# Side-chain swaps in an antibody Fv against a bacterial CSD domain-containing protein

Target, a bacterial CSD domain-containing protein: MQRGVEGLAKGSVKWFDTKKGYGFIKQPDGEDIFVHYSGIDGDGFRSLRAGEPVEFEISDGPKGPQATHVVRAP

Starting Fv, numbered sequentially along each chain: VH: EVQLVQSGAEVKKPGESLKISCKGSGYTNTWAEIGWVRQMPGKGLEWMGMILADYGDTYYSEKFKVQVTISADKSISTAYLQWSSLKASDTAMYYCARIDLKLNEGLDYWGQGTLVTVSS VL: DIVMTQTPLSLSVTPGQPASISCRSSQSLLDENGYTRLHWYLQKPGQSPQLLIYEVSNRYSGVPDRFSGSGSGTDFTLKISRVEAEDVGVYYCMQASHLPSTFGQGTKVEIK

A model of the two together, with the target as the first chain:
Amino acid sequence: MQRGVEGLAKGSVKWFDTKKGYGFIKQPDGEDIFVHYSGIDGDGFRSLRAGEPVEFEISDGPKGPQATHVVRAP
Amino acid sequence: EVQLVQSGAEVKKPGESLKISCKGSGYTNTWAEIGWVRQMPGKGLEWMGMILADYGDTYYSEKFKVQVTISADKSISTAYLQWSSLKASDTAMYYCARIDLKLNEGLDYWGQGTLVTVSS
Amino acid sequence: DIVMTQTPLSLSVTPGQPASISCRSSQSLLDENGYTRLHWYLQKPGQSPQLLIYEVSNRYSGVPDRFSGSGSGTDFTLKISRVEAEDVGVYYCMQASHLPSTFGQGTKVEIK
């Protein structure tokens, strides 16, 4: 299975804890993707809310998939 | 299978330092998120704090914030709980547990515990 | 810190009878994302704690269906429909909705 292929993925914030700085993004296919605040562009992590649409890249590795370069979608 | 193996029991004197460990295995595709829980003799469970090891983020209960240091070495999948100067009131069983973010931070795997005895 | 209050602190139960444990929080456990991170653990005599129920009502893998959880807001309940000898120990609720996480005092369940 190929993961980490470049291209924008789309999803919505499942939950994000602004105090701890991490959460999950849900995708249309149902697989939740971990997001750490360092993977969110700019200061957007301070106001991420459940249900917000986002665009992101998926980074695969030995820890499993995570979202990077996360931005709010229009 | 995920396992958490803690370092062995410790008998210490007041004023001594101590660092106990929690080594995880079965983490080949899993984040090393570890919490520490204290249980004083005959008492209940107390959440001490946690570490998100791959990012270095730590969070403490206010009660323990200046009492202990939580750290990790992700290269050996090991979390640590450390005192710079032990007190007799630190006598307790100390558990590490994996914080499962997909279970909304349920503690799904627990170490066997490390008994720390601090006496003169 | 959120105070978690369990009642009763001790139960003595005839085998095969139901048991019910209440857990109340000092603030709502409904977080900013709409999740209620209320979990239940069992610590059997001489053992490490083990997860029973996560997020109010979800049984953890391998947990018998005689265990069920319910509640919302500040009031939560763990029920054991038919207590068995292997169910003895101390039951703890824990909240992870608000930092820092906190445990209840524990409820000791014994067979009489």

All structures and binding outcomes here were predicted computationally, and none was measured.

## Round 1

Heavy-chain D57S and Y59D with light-chain Y35H gave a worse predicted binder. Heavy-chain D57 had hydrogen-bonded to target H36, while Y59 had packed against target K20 and bonded to its backbone. Neither shorter replacement held a steady contact. Light-chain H35 kept target W15 but lost K14. Any of these losses could have contributed, and the swaps were dropped.

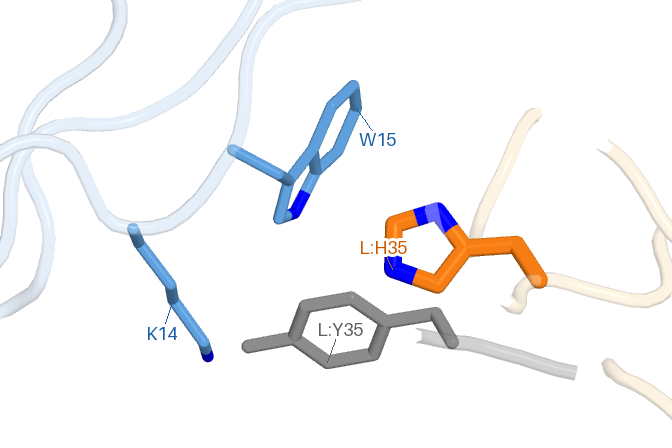
Light-chain Y35H, with the old side chain in gray, the new one in orange, and target K14 and W15 in blue. Dashes in these pictures mark polar contacts in a single prediction; the text follows the consensus of the predictions, so the two can differ.

## Round 2

In the model, heavy-chain L52P and D54S appeared to leave the Fv far worse at binding, and were discarded. L52 had rested against target Y22, and D54 had formed a salt bridge with target K63. The variant could not be placed reliably, so its contacts were unknown. Proline restricts the backbone and may have distorted CDR-H2.

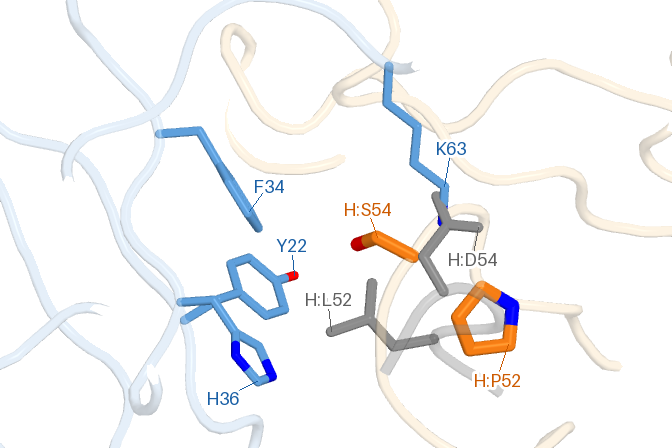
Heavy-chain L52P and D54S with target Y22, F34, H36 and K63.

## Round 3

For light-chain E32D, the predicted outcome was essentially unchanged affinity. The shorter acid gave up a hydrogen bond to target T18 but also withdrew from the like charge of target D17, effects that may have cancelled. Elsewhere, heavy-chain E33 replaced L52 against target Y22. Light-chain E32 was retained.

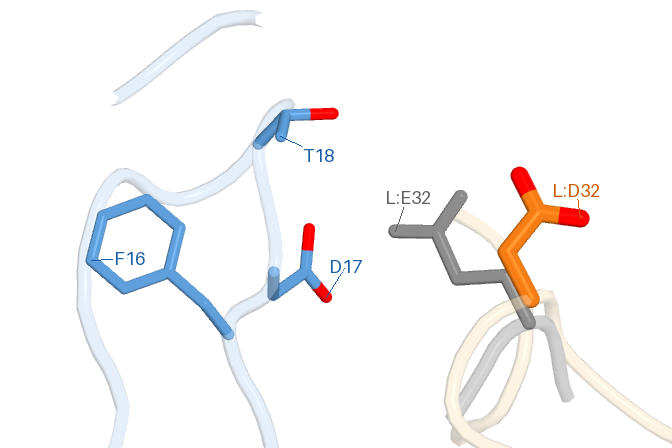
Light-chain E32D with target F16, D17 and T18.

## Round 4

Heavy-chain Y55R, when placed in the best design so far, shifted predicted binding unfavorably and was dropped. The tyrosine had packed against target F34 and H36 and hydrogen-bonded to Q66. No dependable pose emerged with arginine, but a flexible, charged side chain was plausibly a poor substitute for a ring on this aromatic patch.

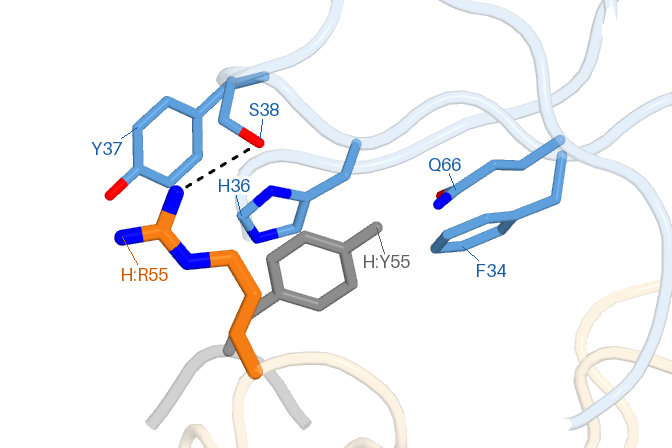
Heavy-chain Y55R with target F34, H36 and Q66.

## Round 5

Introduced together, heavy-chain Y55Q and light-chain N33F and R37E were a setback for predicted binding. Heavy-chain Q55 kept target H36 but lost F34 and Q66. Light-chain F33 lay against target F16 and A50 but could not reproduce the asparagine's hydrogen bond to the F16 backbone. Both light-chain positions lost target W15. The effects could not be separated, and none of the swaps was kept.

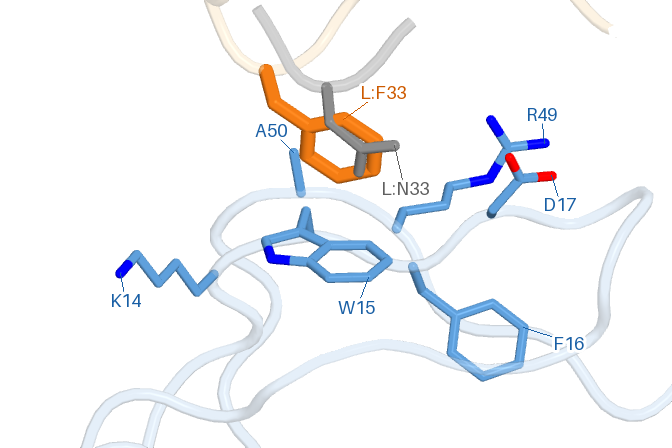
Light-chain N33F with target W15, F16 and A50.

## Round 6

The computed outcome for heavy-chain M50V and D57T, compared with the best design so far, was a loss. V50 no longer reached target Y22, and T57 only grazed target H36, to which aspartate had hydrogen-bonded. These short, branched side chains may have lacked the necessary reach or geometry, and both were discarded.

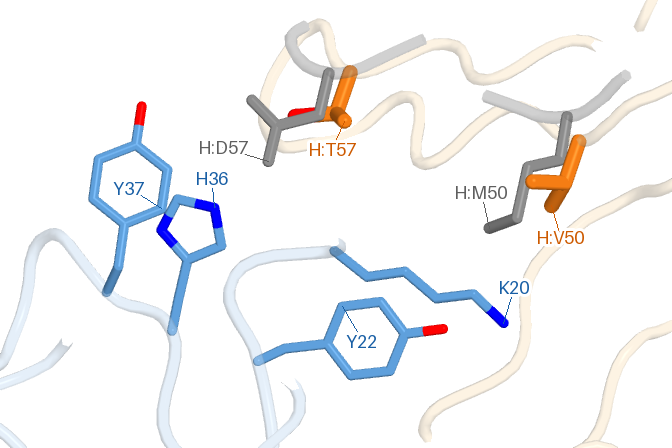
Heavy-chain M50V and D57T with target Y22 and H36.

## Round 7

Light-chain N33Q and Y35T produced a weaker modelled binder and were not kept. Q33 stayed against target W15 but lost A50 and the bond to the F16 backbone, suggesting that the amide's exact placement mattered. T35 merely brushed target W15, whereas the tyrosine ring had covered K14 and W15. Light-chain E32 also lost its bond to target T18.

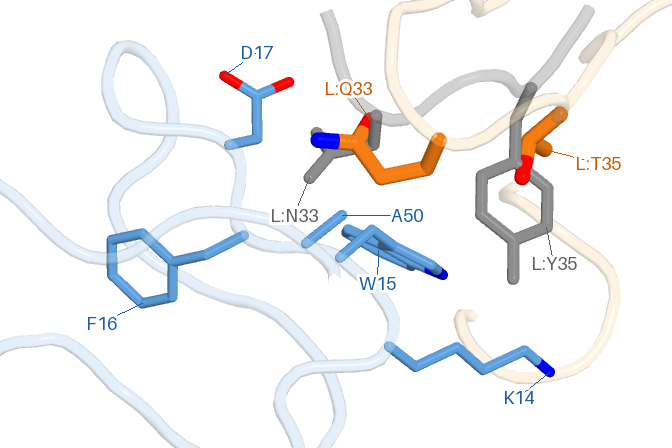
Light-chain N33Q and Y35T with target K14, W15, F16 and A50.

## Round 8

In the model, heavy-chain N29L appeared to leave binding no better or worse. N29 had only skimmed target P62, K63 and G64, and leucine skimmed K63 alone, so there was probably little to gain or lose. N29 stayed.

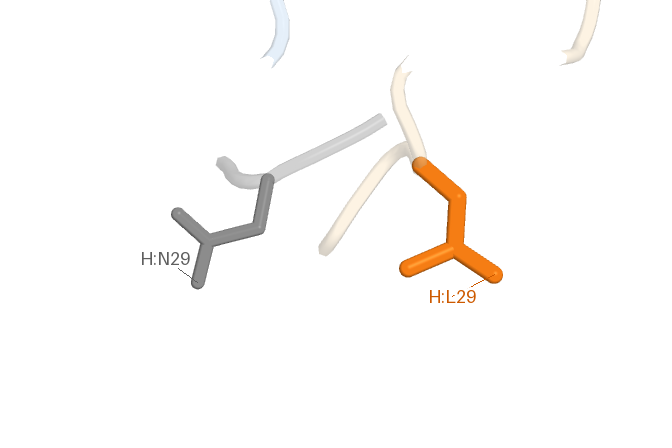
Heavy-chain N29L, with the old binder laid onto the new pose and no target residue near enough to draw.

## Round 9

For light-chain Y35F, the prediction was no appreciable change in affinity. Phenylalanine preserved the packing against target W15 while losing K14. This suggested that the ring was sufficient and that the hydroxyl added little. Y35 was left in place.

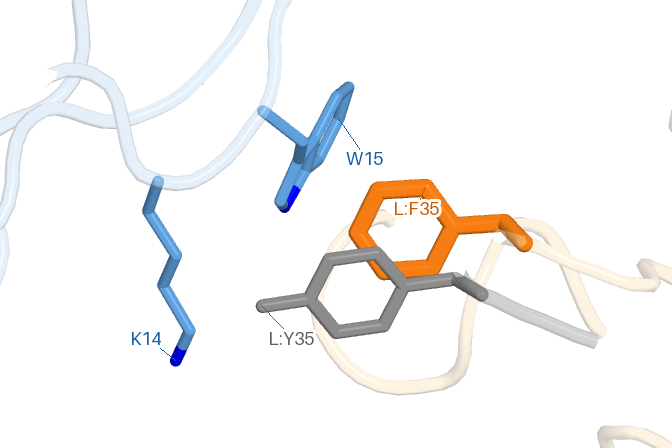
Light-chain Y35F with target K14 and W15.

## Round 10

Heavy-chain W31F, placed in the best design so far, left predicted binding about where it was. Tryptophan had leaned on target K63, whereas phenylalanine settled against target F34 and Q66. One packing arrangement apparently compensated for the other, and W31 was retained.

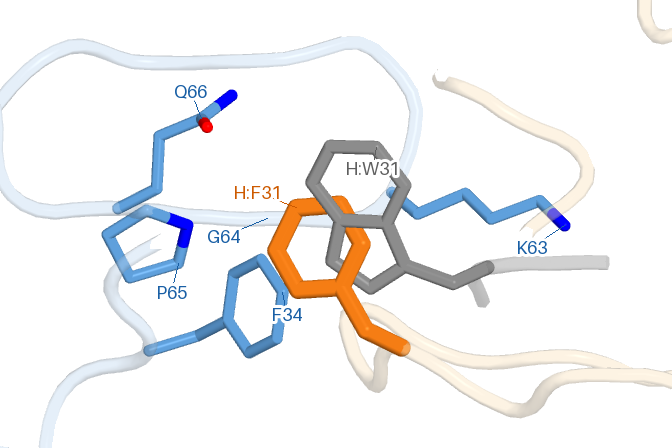
Heavy-chain W31F with target F34, K63 and Q66.

## Round 11

Introduced alone, heavy-chain I34D was an improvement for predicted binding and was carried forward. Neither residue touched the target steadily, so direct contacts did not explain the gain. Nearby heavy-chain W31, however, gained packing against target F24. Position 34 usually faces into the antibody domain, and the swap may have repositioned CDR-H1.

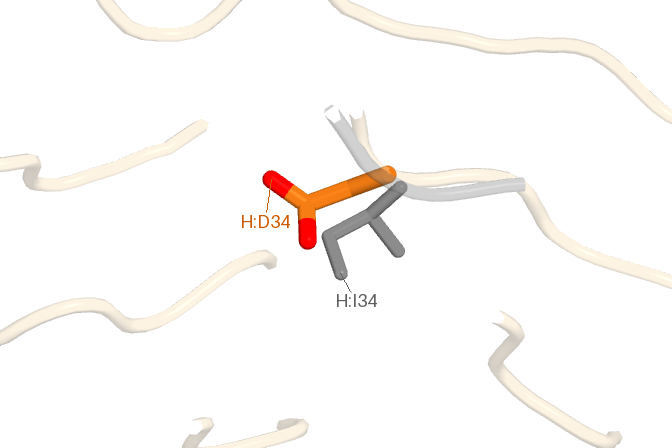
Heavy-chain I34D, with no target residue near enough to draw.

## Round 12

The computed outcome for heavy-chain E105R and light-chain A96Q, relative to the best design so far, was a gain, and both were kept. Heavy-chain E105 had formed a salt bridge with target K20 and a hydrogen bond with Y22, but sat near the negative target D17. Light-chain A96 had only grazed target K20. Neither new residue made steady contact.

Instead, heavy-chain E33 left target K63 and took over the bonds to K20 and Y22. This handover may have preserved useful pairing while relieving repulsion, although neither swap was tested alone.

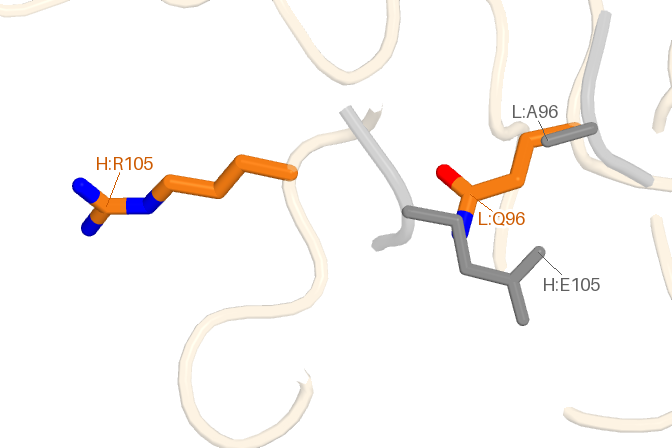
Heavy-chain E105R and light-chain A96Q, with the old binder laid onto the new pose and no target residue near enough to draw.

## Round 13

Heavy-chain T28I brought no real change in predicted binding and was not adopted. Threonine had lightly touched target P62 and K63, and isoleucine made no steady contact. Like neighboring position 29, this site appeared peripheral.

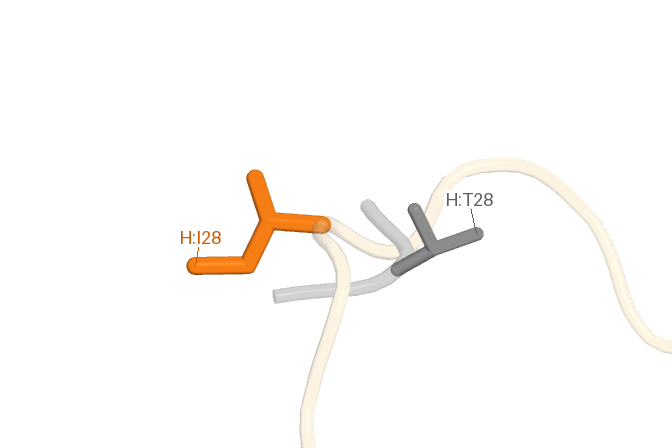
Heavy-chain T28I, with the old binder overlaid on the new pose and no target residue close enough to show.

## Round 14

In the model, heavy-chain A53M, D54M and D57E appeared to leave the Fv better at binding, and all were carried forward. Position 53 remained without steady contact. M54 gave up the salt bridge to target K63 but still lay against it, plausibly along the lysine's hydrocarbon stem. The longer E57 kept the hydrogen bond to target H36 and added packing there.

Heavy-chain W31 also gained a bond to the target P65 backbone, heavy-chain Y55 traded target F34 for K63, and light-chain Y35 lost its packing against target W15. No single swap could be credited.

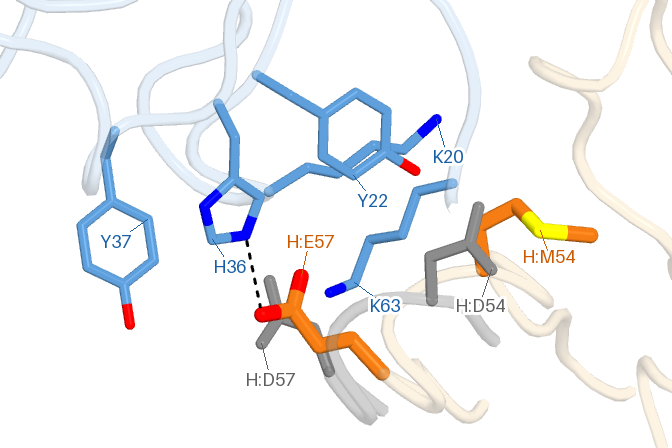
Heavy-chain D54M and D57E with target Y22, H36 and K63.

## Round 15

For heavy-chain Y55I and K102R, the predicted outcome was a loss of affinity, and both were dropped. I55 scarcely reached target H36 and lost the tyrosine's contacts with K63 and Q66. R102 retained the backbone hydrogen bond with target K14, the packing against F24 and the salt bridge to E31, losing only packing against E31. Position 55 therefore seemed the likelier cause, consistent with round 4.

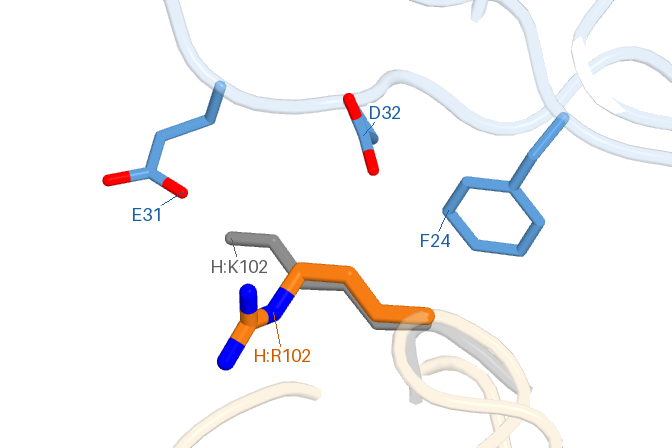
Heavy-chain K102R with target F24, E31 and D32.

## Round 16

Heavy-chain T30D and N104I with light-chain L99Y, added to the best design so far, shifted modelled binding unfavorably. Heavy-chain D30 lost the hydrogen bond that threonine had made to the target K63 backbone, while I104 kept the asparagine's contact with target W15. Light-chain L99 had fitted against target K19 and K20, which the bulkier tyrosine only brushed. The contacts pointed to positions 30 and 99 without isolating either, and all three swaps were discarded.

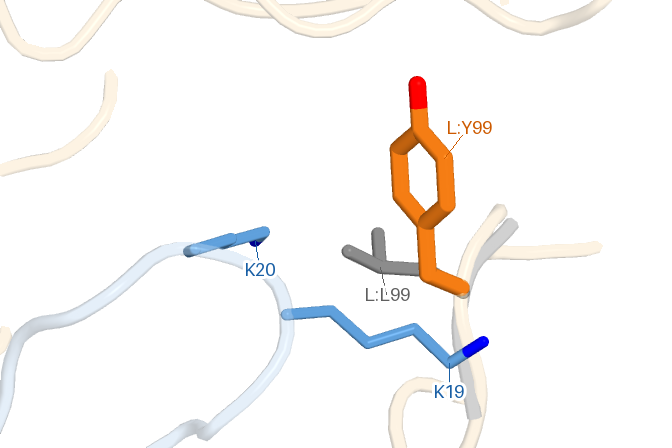
Light-chain L99Y with target K19 and K20.

## Final design and interface preferences

The best design overall came from round 14 and carried heavy-chain I34D, A53M, D54M, D57E and E105R with light-chain A96Q. It was predicted to bind far better than the starting Fv, with a confidently modelled interface.

Final Fv: VH: EVQLVQSGAEVKKPGESLKISCKGSGYTNTWAEDGWVRQMPGKGLEWMGMILMMYGETYYSEKFKVQVTISADKSISTAYLQWSSLKASDTAMYYCARIDLKLNRGLDYWGQGTLVTVSS VL: DIVMTQTPLSLSVTPGQPASISCRSSQSLLDENGYTRLHWYLQKPGQSPQLLIYEVSNRYSGVPDRFSGSGSGTDFTLKISRVEAEDVGVYYCMQQSHLPSTFGQGTKVEIK

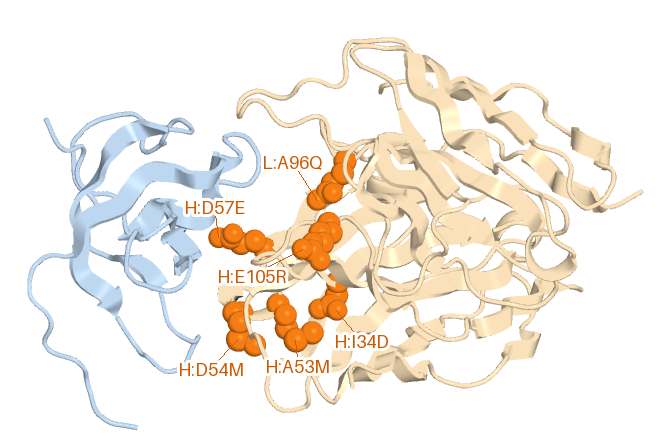
The final complex, with the target in pale blue, the binder in pale orange and the changed side chains as orange spheres.

The predictions favored aromatic and nonpolar cover for the target's exposed rings: heavy-chain W31 against target F24 and F34, heavy-chain L52 against Y22, and heavy-chain L101 against W15, Y22 and F24. Heavy-chain Y55 supplied both a ring for target H36 and a hydrogen bond to Q66, and every design that replaced it fared worse.

Around this patch, the favored design placed acids at heavy-chain 33, for target K20 and Y22, and at heavy-chain 57, for target H36, with a base at heavy-chain 102 for target E31. Small polar residues, heavy-chain T30 and light-chain N33, bonded to the target backbone. Nonpolar heavy-chain M54 and light-chain L99 lay against target lysines, and light-chain 35 accepted tyrosine or phenylalanine.

Mostly on the evidence of combined swaps, the predictions favored avoiding proline at heavy-chain 52, short hydroxyl side chains at heavy-chain 57, larger residues at light-chain 33 and 99, and an acid at heavy-chain 105 beside target D17.